Scientist: The target is a thioesterase domain-containing protein from Xylariomycetidae.

Target sequence: MASTPDSTPSDLAHFLRIPWCAKYLNEPLVHVWAPPPSRILKPTGEDTLWSTTLNTRETFSAFIAFYNKPEQPTARVDQVRAFLTADHGLQGYPGVIHGGIVATILDEVTGLLPTLNRDRTAFPRISYMTAYLNTTYRQPVRTPATILVSATITKSEGRKLYIKGTIQDEAGTVLAEADVLFVALKHRL

Starting minibinder: DDDGKHDVRIDTADLTRYKDGTKTLELEYSRRDKKTGKWKIHTVEFNLAPDIDADTVIDAVLSLN

Structure prediction before any mutation:
Amino acid sequence: MASTPDSTPSDLAHFLRIPWCAKYLNEPLVHVWAPPPSRILKPTGEDTLWSTTLNTRETFSAFIAFYNKPEQPTARVDQVRAFLTADHGLQGYPGVIHGGIVATILDEVTGLLPTLNRDRTAFPRISYMTAYLNTTYRQPVRTPATILVSATITKSEGRKLYIKGTIQDEAGTVLAEADVLFVALKHRL
Amino acid sequence: DDDGKHDVRIDTADLTRYKDGTKTLELEYSRRDKKTGKWKIHTVEFNLAPDIDADTVIDAVLSLN
């Protein structure tokens, strides 16, 4: 057999070629972040989970985030969304993503909001840690599949940042959701 | 037989859309010099008219020698 080109398109091109995802990415004022920072291996070993362990064809083969960019450079972004393409290496039961991985998705995407707002200087340049992740499982998250994850700040109060996360399928059905609290650390890391 | 690997890969691709339908595509891509085998990182920003699809531009970059 002649060799097949083993090229993987960029994550951006991957989702632009999926019609129901492209609808979101073609809306005006959107900014796409492809890939998010956790997909980039750091010299310190930070983000090894998302940059390496969960970054394979058999786990999450593609991951982008997007948001509406405010006119003011330092304005807080209150919502970020993400597309992920997930495969069989994430299953608990055959064809169903393990419930712990569902929580890991919700933790990661909700965590993009403090990261983004630090980078935009809307938040101080300090680390945030998850204090709780209250996950509600509504329906199975199937594999293989492409999913939409949304994260919205519901309240910001001192060092506390409250975020609602949801996972939806192509049809718009909410499959899982989480109420998340992030707490800013007292000193820089 | 080392040429079984791709000579260009997209490291990051950031897309911004504006009210008038124009967009910017900021790419960081790596390109392998065929003579030395060394990878070099390039950053480029494309200013795209509304009718130009970002994935078409990415394909053109992936086709560089």
């Amino acid at each position: 057999m002649a060799s097949t080109p083993d090229s993987t398109p960029s994550d951006l091109a991957h989702f632009l070629r999926i019609p129901w995802c492209a609808k979101y990415l073609n809306e005006p004022l959107v900014h796409v972040w492809a890939p998010p920072p956790s997909r980039i291996l750091k010299p310190t070993g930070e983000d090894t989970l998302w940059s390496t362990t969960l970054n394979t064809r058999e786990t999450f083969s593609a991951f982008i985030a997007f948001y509406n960019k405010p006119e003011q450079p330092t304005a807080r972004v209150d919502q970020v969304r993400a597309f992920l393409t997930a495969d069989h290496g994430l299953q608990g039961y055959p064809g169903v993503i393990h419930g712990g991985i569902v929580a890991t998705i919700l933790d990661e995407v909700t965590g993009l909001l403090p990261t983004l707002n630090r980078d935009r200087t809307a938040f101080p340049r300090i680390s945030y840690m998850t204090a709780y992740l209250n996950t509600t499982y509504r329906q199975p998250v199937r594999t293989p599949a492409t999913i939409l994850v949304s994260a919205t700040i519901t309240k910001s109060e001192g060092r506390k940042l409250y975020i609602k996360g949801t996972i939806q399928d192509e049809a718009g059905t909410v499959l899982a959701e989480a109420d998340v609290l992030f707490v800013a650390l007292k000193h820089r890391l | 037989d080392d040429d079984g690997k791709h000579d260009v890969r997209i490291d990051t691709a950031d897309l911004t859309r504006y009210k008038d339908g124009t967009k910017t595509l900021e790419l960081e891509y790596s390109r392998r010099d065929k003579k030395t085998g060394k990878w070099k990182i390039h950053t480029v920003e494309f200013n795209l008219a509304p009718d130009i699809d970002a994935d078409t531009v990415i394909d053109a970059v992936l086709s560089l020698n």

All structures and binding effects here come from computation, not measurement.

Binder Leu15, in the first strand, packs against target Leu12 and Val32 and makes a backbone hydrogen bond with Val32. Is L15V likely to reinforce the interaction?

Colleague: No, it likely undermines it badly, and no reliable pose emerges. Valine may be too short to fill that hydrophobic patch.

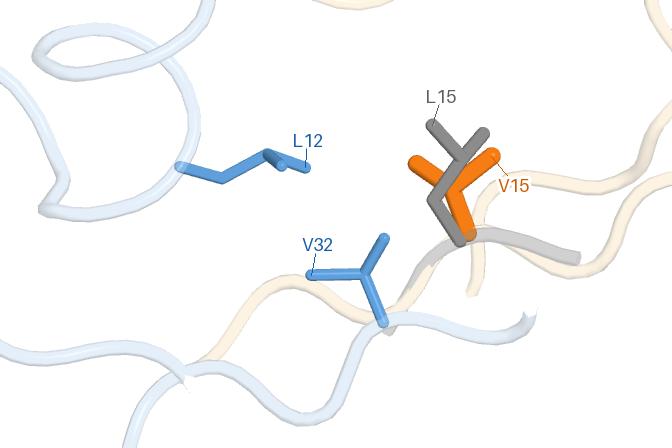
L15V overlaid on the earlier pose, with the old side chain gray, the new one orange, and target Leu12 and Val32 blue. These views use one predicted model apiece and draw its polar contacts as dashes; the description keeps to bonds found in a majority of the models.

Scientist: Binder Ile10, on the same strand, rests against target Ser10. Would I10L strengthen the grip?

Colleague: No, the predicted grip is far weaker, with no dependable placement. Isoleucine's branching near the backbone suits strands, which may matter here.

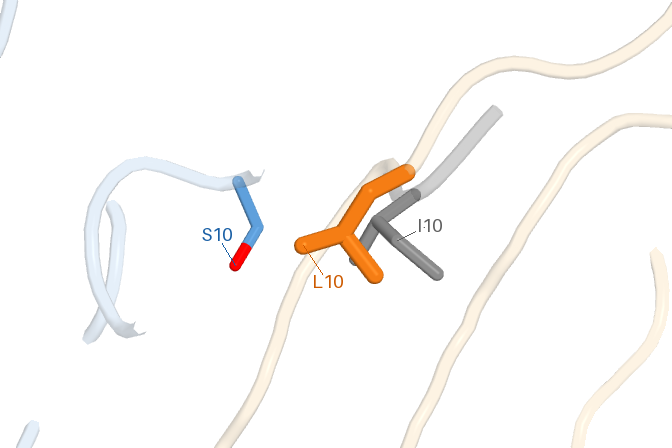
I10L overlaid on the earlier pose, beside target Ser10.

Scientist: Binder Arg17 hydrogen-bonds to target Leu25, Asn26, Leu29 and Val30, while Ile58, in the helix, packs against target Leu12 and Ala13. Could R17I+I58E cost some grip?

Colleague: Yes, the modelled grip loosens sharply and the pose becomes uncertain. The candidate removes side-chain hydrogen bonding and puts a charge by hydrophobic residues, so either edit could be responsible.

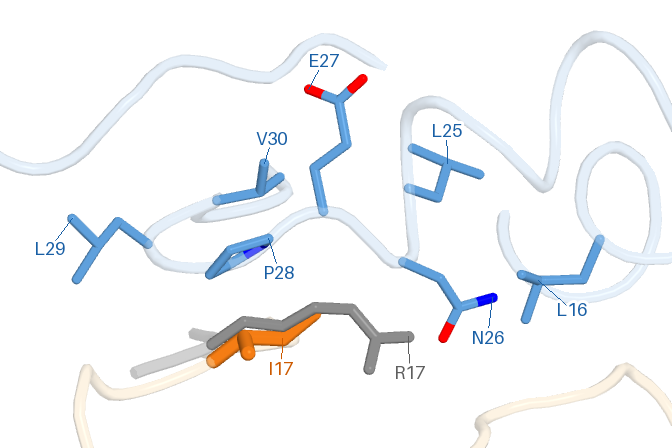
R17I near target Leu25, Asn26, Leu29 and Val30.

Scientist: Ala54, in the binder's helix, grazes target Leu16. True or false: A54V makes a weaker binder.

Colleague: True, it is predicted to be weaker, with no convincing pose. Valine may crowd the spot, and it suits helices less than alanine does.

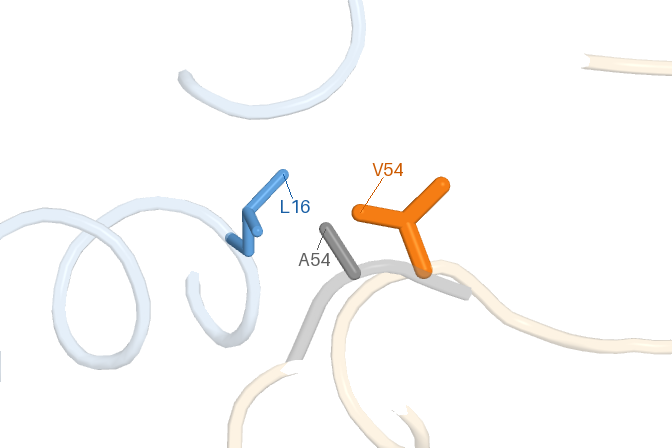
A54V beside target Leu16.

Scientist: Binder His6, in a loop, only brushes target Pro5. Is H6F likely to reinforce the interaction?

Colleague: No, it likely undermines it severely, leaving no trustworthy pose. Such a faint contact doesn't explain so large a loss.

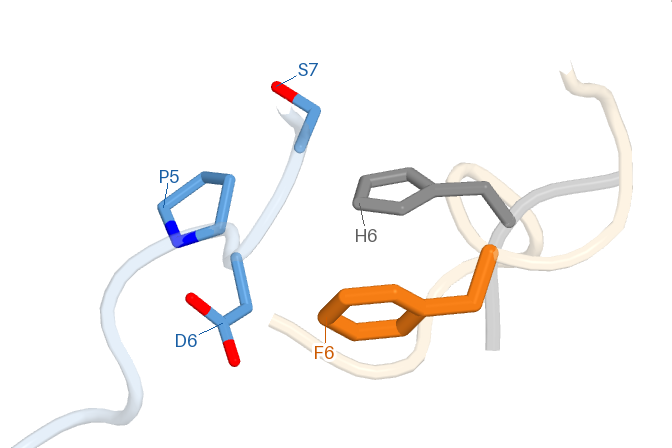
H6F overlaid on the earlier pose, near target Pro5, Asp6 and Ser7.

Scientist: Back to binder Ile58, against target Leu12 and Ala13. Would I58Y strengthen the grip?

Colleague: No, the expected grip is much weaker, and the placement is unreliable. The ring is probably too bulky for this space.

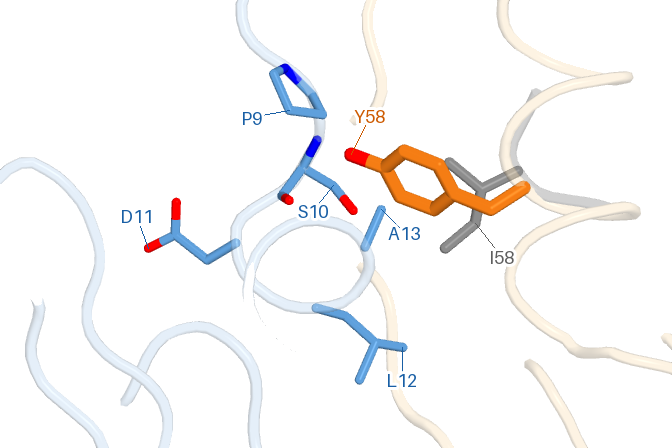
I58Y overlaid on the earlier pose, near target Leu12 and Ala13.

Scientist: Asp55, in the binder's helix, touches target Ala13 and forms a salt bridge with target Arg17. Could D55L cost some grip?

Colleague: No, the predicted grip tightens, and this becomes the working design. Leu55 packs against both target residues, though the binder's own Arg17 stops packing against target Leu25. Hydrophobic contact with alanine and arginine's carbon chain seems to outweigh the salt bridge.

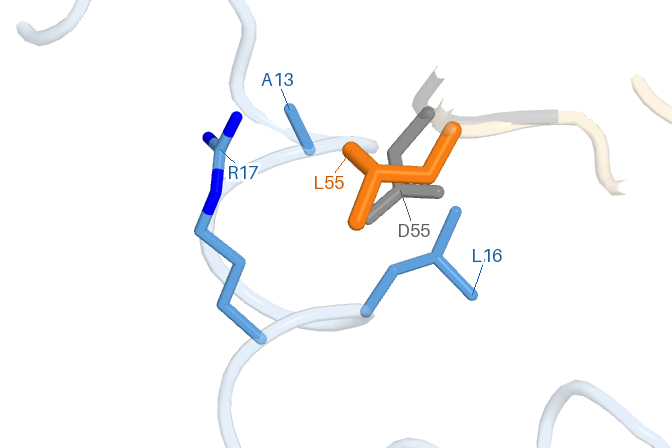
D55L among target Ala13, Leu16 and Arg17.

Scientist: Binder Arg9, in the first strand, lightly touches target Thr4 and Pro9. True or false: R9V makes a weaker binder.

Colleague: True, it is computed to be far weaker, with no reliable pose. Perhaps reaching this target loop takes a larger side chain.

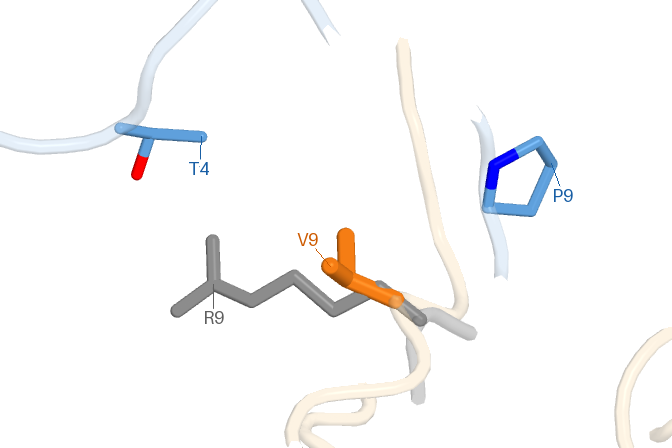
R9V overlaid on the earlier pose, near target Thr4 and Pro9.

Scientist: Binder Tyr18, late in that strand, skims target Leu29. Is Y18F likely to reinforce the interaction?

Colleague: Yes, it likely does, and the edit joins the working design. Phe18 still only skims Leu29. Binder Leu55 gains packing against target Leu16, while binder Arg17 loses its packing against target Val30. The benefit of dropping the hydroxyl may be indirect.

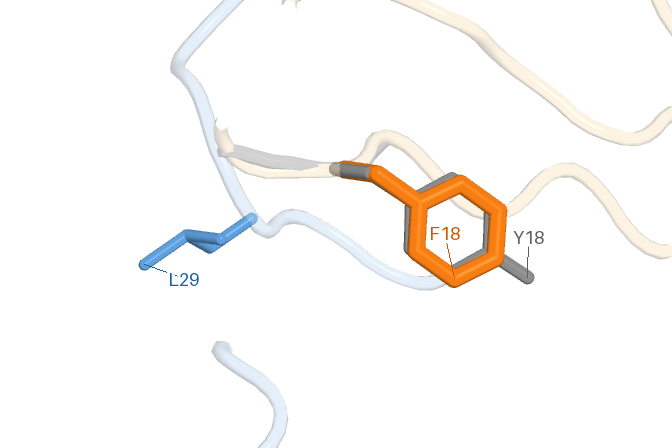
Y18F beside target Leu29.

Scientist: Binder Leu55 now lies against target Ala13, Leu16 and Arg17. Would L55K strengthen the grip?

Colleague: No, the predicted grip weakens greatly. The binder takes a different pose, with Lys55 just grazing target Asp6. A positive charge probably fits poorly on a hydrophobic patch beside an arginine.

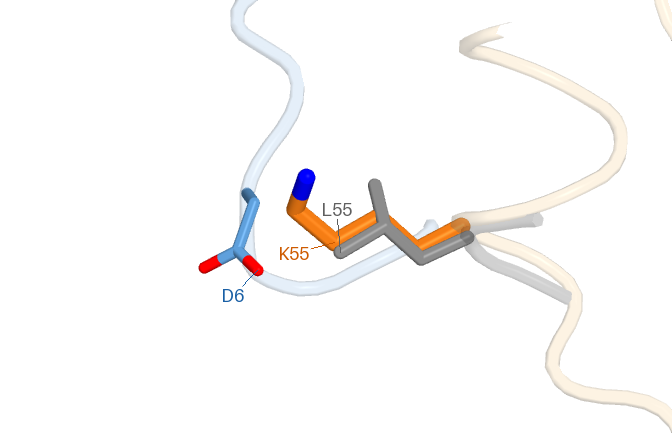
L55K near target Asp6, with the old binder overlaid on the new pose.

Scientist: Binder Arg17 hydrogen-bonds to target Asn26 and the backbones of Leu25, Leu29 and Val30. Could R17V cost some grip?

Colleague: No, the modelled grip stays about as before, so the working design keeps arginine. Val17 retains the backbone bonds to Leu29 and Val30 and packs against target Asn26, Glu27, Pro28 and Val30. That may offset the lost side-chain bonds and the packing lost between binder Leu15 and target Leu12, and binder Leu62 and target Pro9.

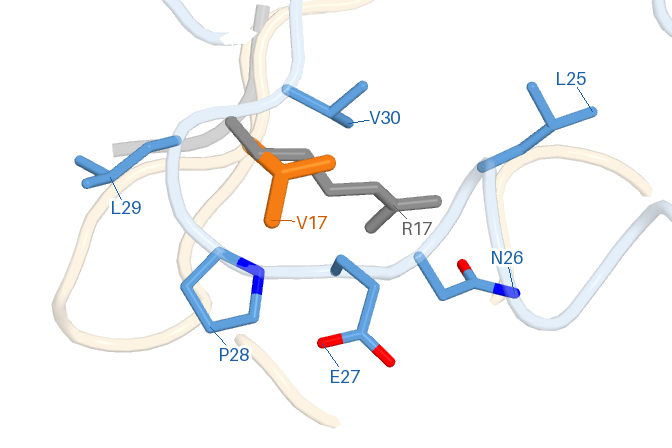
R17V beside target Leu25 through Val30.

Scientist: In the working design, binder His6 and Arg9 both pack against target Pro9. True or false: H6R+R9Y makes a weaker binder.

Colleague: False, it is predicted to be stronger, and both edits carry forward. Both new residues pack against Pro9, and Tyr9 adds target Ser7. Aromatic rings often sit well on proline, but neither edit can be credited alone.

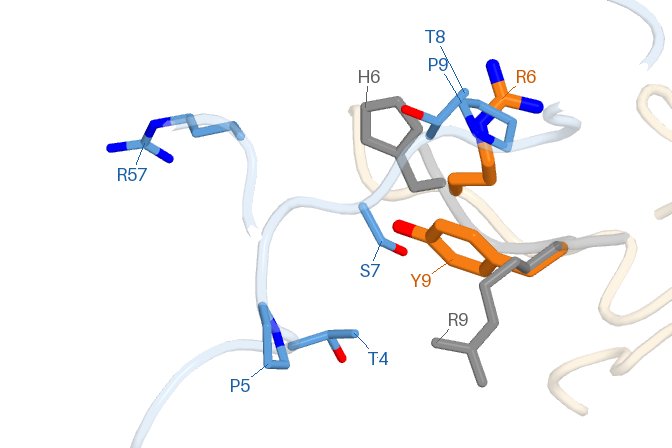
H6R+R9Y near target Ser7 and Pro9.

Scientist: Lys35, in a binder loop, has no lasting target contact. Is K35A likely to reinforce the interaction?

Colleague: No, it likely undermines it greatly. Ala35 makes no steady contact either, yet the pose shifts and binder Tyr9 loses target Ser7. The contacts don't reveal why.

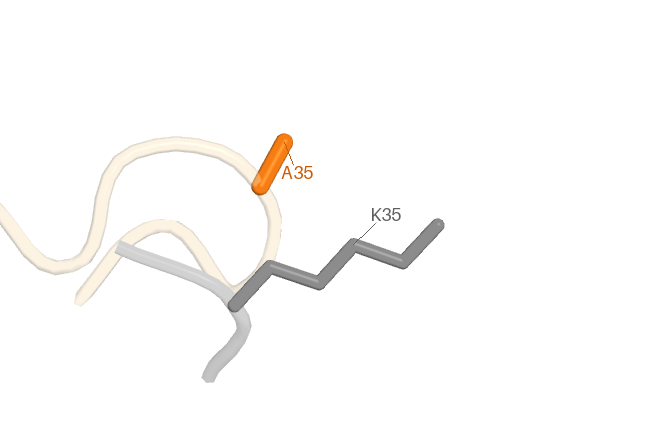
K35A with the old binder overlaid on the new pose and no target residue close enough to draw.

Scientist: Binder Arg17 bonds to target Leu25, Asn26 and Val30, while Glu28, in the binder's second strand, has no steady target contact. Would R17V+E28K strengthen the grip?

Colleague: No, predicted binding stays roughly where it was, and neither edit is kept. Val17 packs against target Glu27, Pro28 and Val30, with backbone bonds to Leu29 and Val30. Lys28 finds no steady partner and seems to add little.

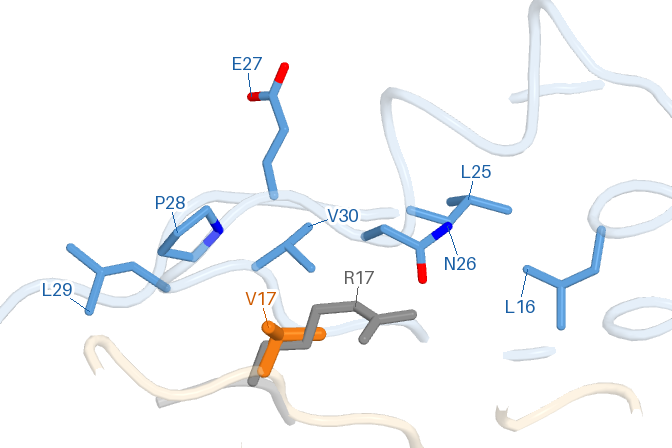
R17V near target Glu27, Pro28, Leu29 and Val30.

Scientist: Binder Asp11, in the first strand, brushes target Ala34 and Pro35, and Leu15 sits against target Leu12 and Val32. Could D11F+L15Y cost some grip?

Colleague: Yes, the expected grip loosens sharply. Phe11 makes only glancing contacts, and Tyr15 keeps leucine's partners. Binder Asp14 gains a hydrogen bond to target His31, but binder Arg17 loses those to target Leu25 and Asn26. Added bulk may disturb the strand's fit, though which edit matters is unclear.

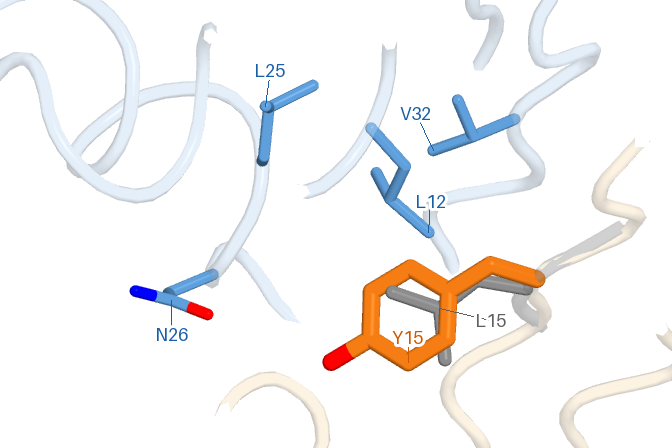
L15Y with target Leu12, Leu25, Asn26 and Val32.

Scientist: Binder Lys19, in a loop, packs against target Leu29. True or false: K19A makes a weaker binder.

Colleague: False, its predicted binding hardly shifts, and lysine stays. Ala19 only grazes Leu29, so that packing appears dispensable.

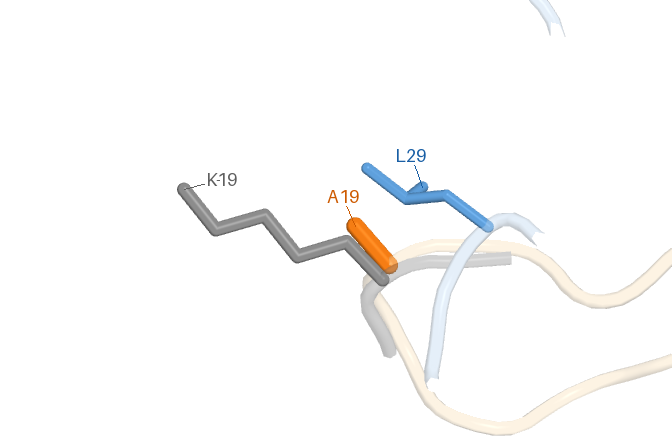
K19A beside target Leu29.

Scientist: Which design is best overall?

Colleague: The one carrying H6R+R9Y+Y18F+D55L. It is predicted to bind far better than the start, with a confidently modelled interface.

Final sequence: DDDGKRDVYIDTADLTRFKDGTKTLELEYSRRDKKTGKWKIHTVEFNLAPDIDALTVIDAVLSLN

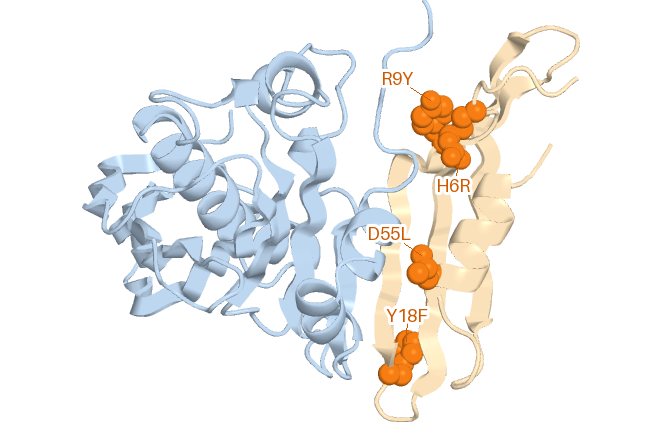
The final complex, with the target pale blue, the binder pale orange and side chains that differ from the start as orange spheres.

Scientist: What does this target want from a binder?

Colleague: The predictions favor a strand whose backbone bonds to target Pro9, Ala34, Val32 and Val30 through binder positions 10, 13, 15 and 17. Along it, they favor isoleucine at 10, leucine at 15 against target Leu12 and Val32, and phenylalanine at 18. Position 17 accepts arginine's hydrogen bonds or valine's packing, and binder Arg6 and Tyr9 do well together on target Pro9.

In the helix, they favor small Ala54 and hydrophobic Leu55 and Ile58 against target Leu12, Ala13, Leu16 and Arg17, with binder Asp59 retaining a salt bridge to that arginine.

They disfavor valine at binder positions 9, 15 and 54, leucine at 10, phenylalanine at 6, tyrosine at 58 and charge at 55, especially lysine. Binder Lys35 is best kept, even though it has no steady contact with the target.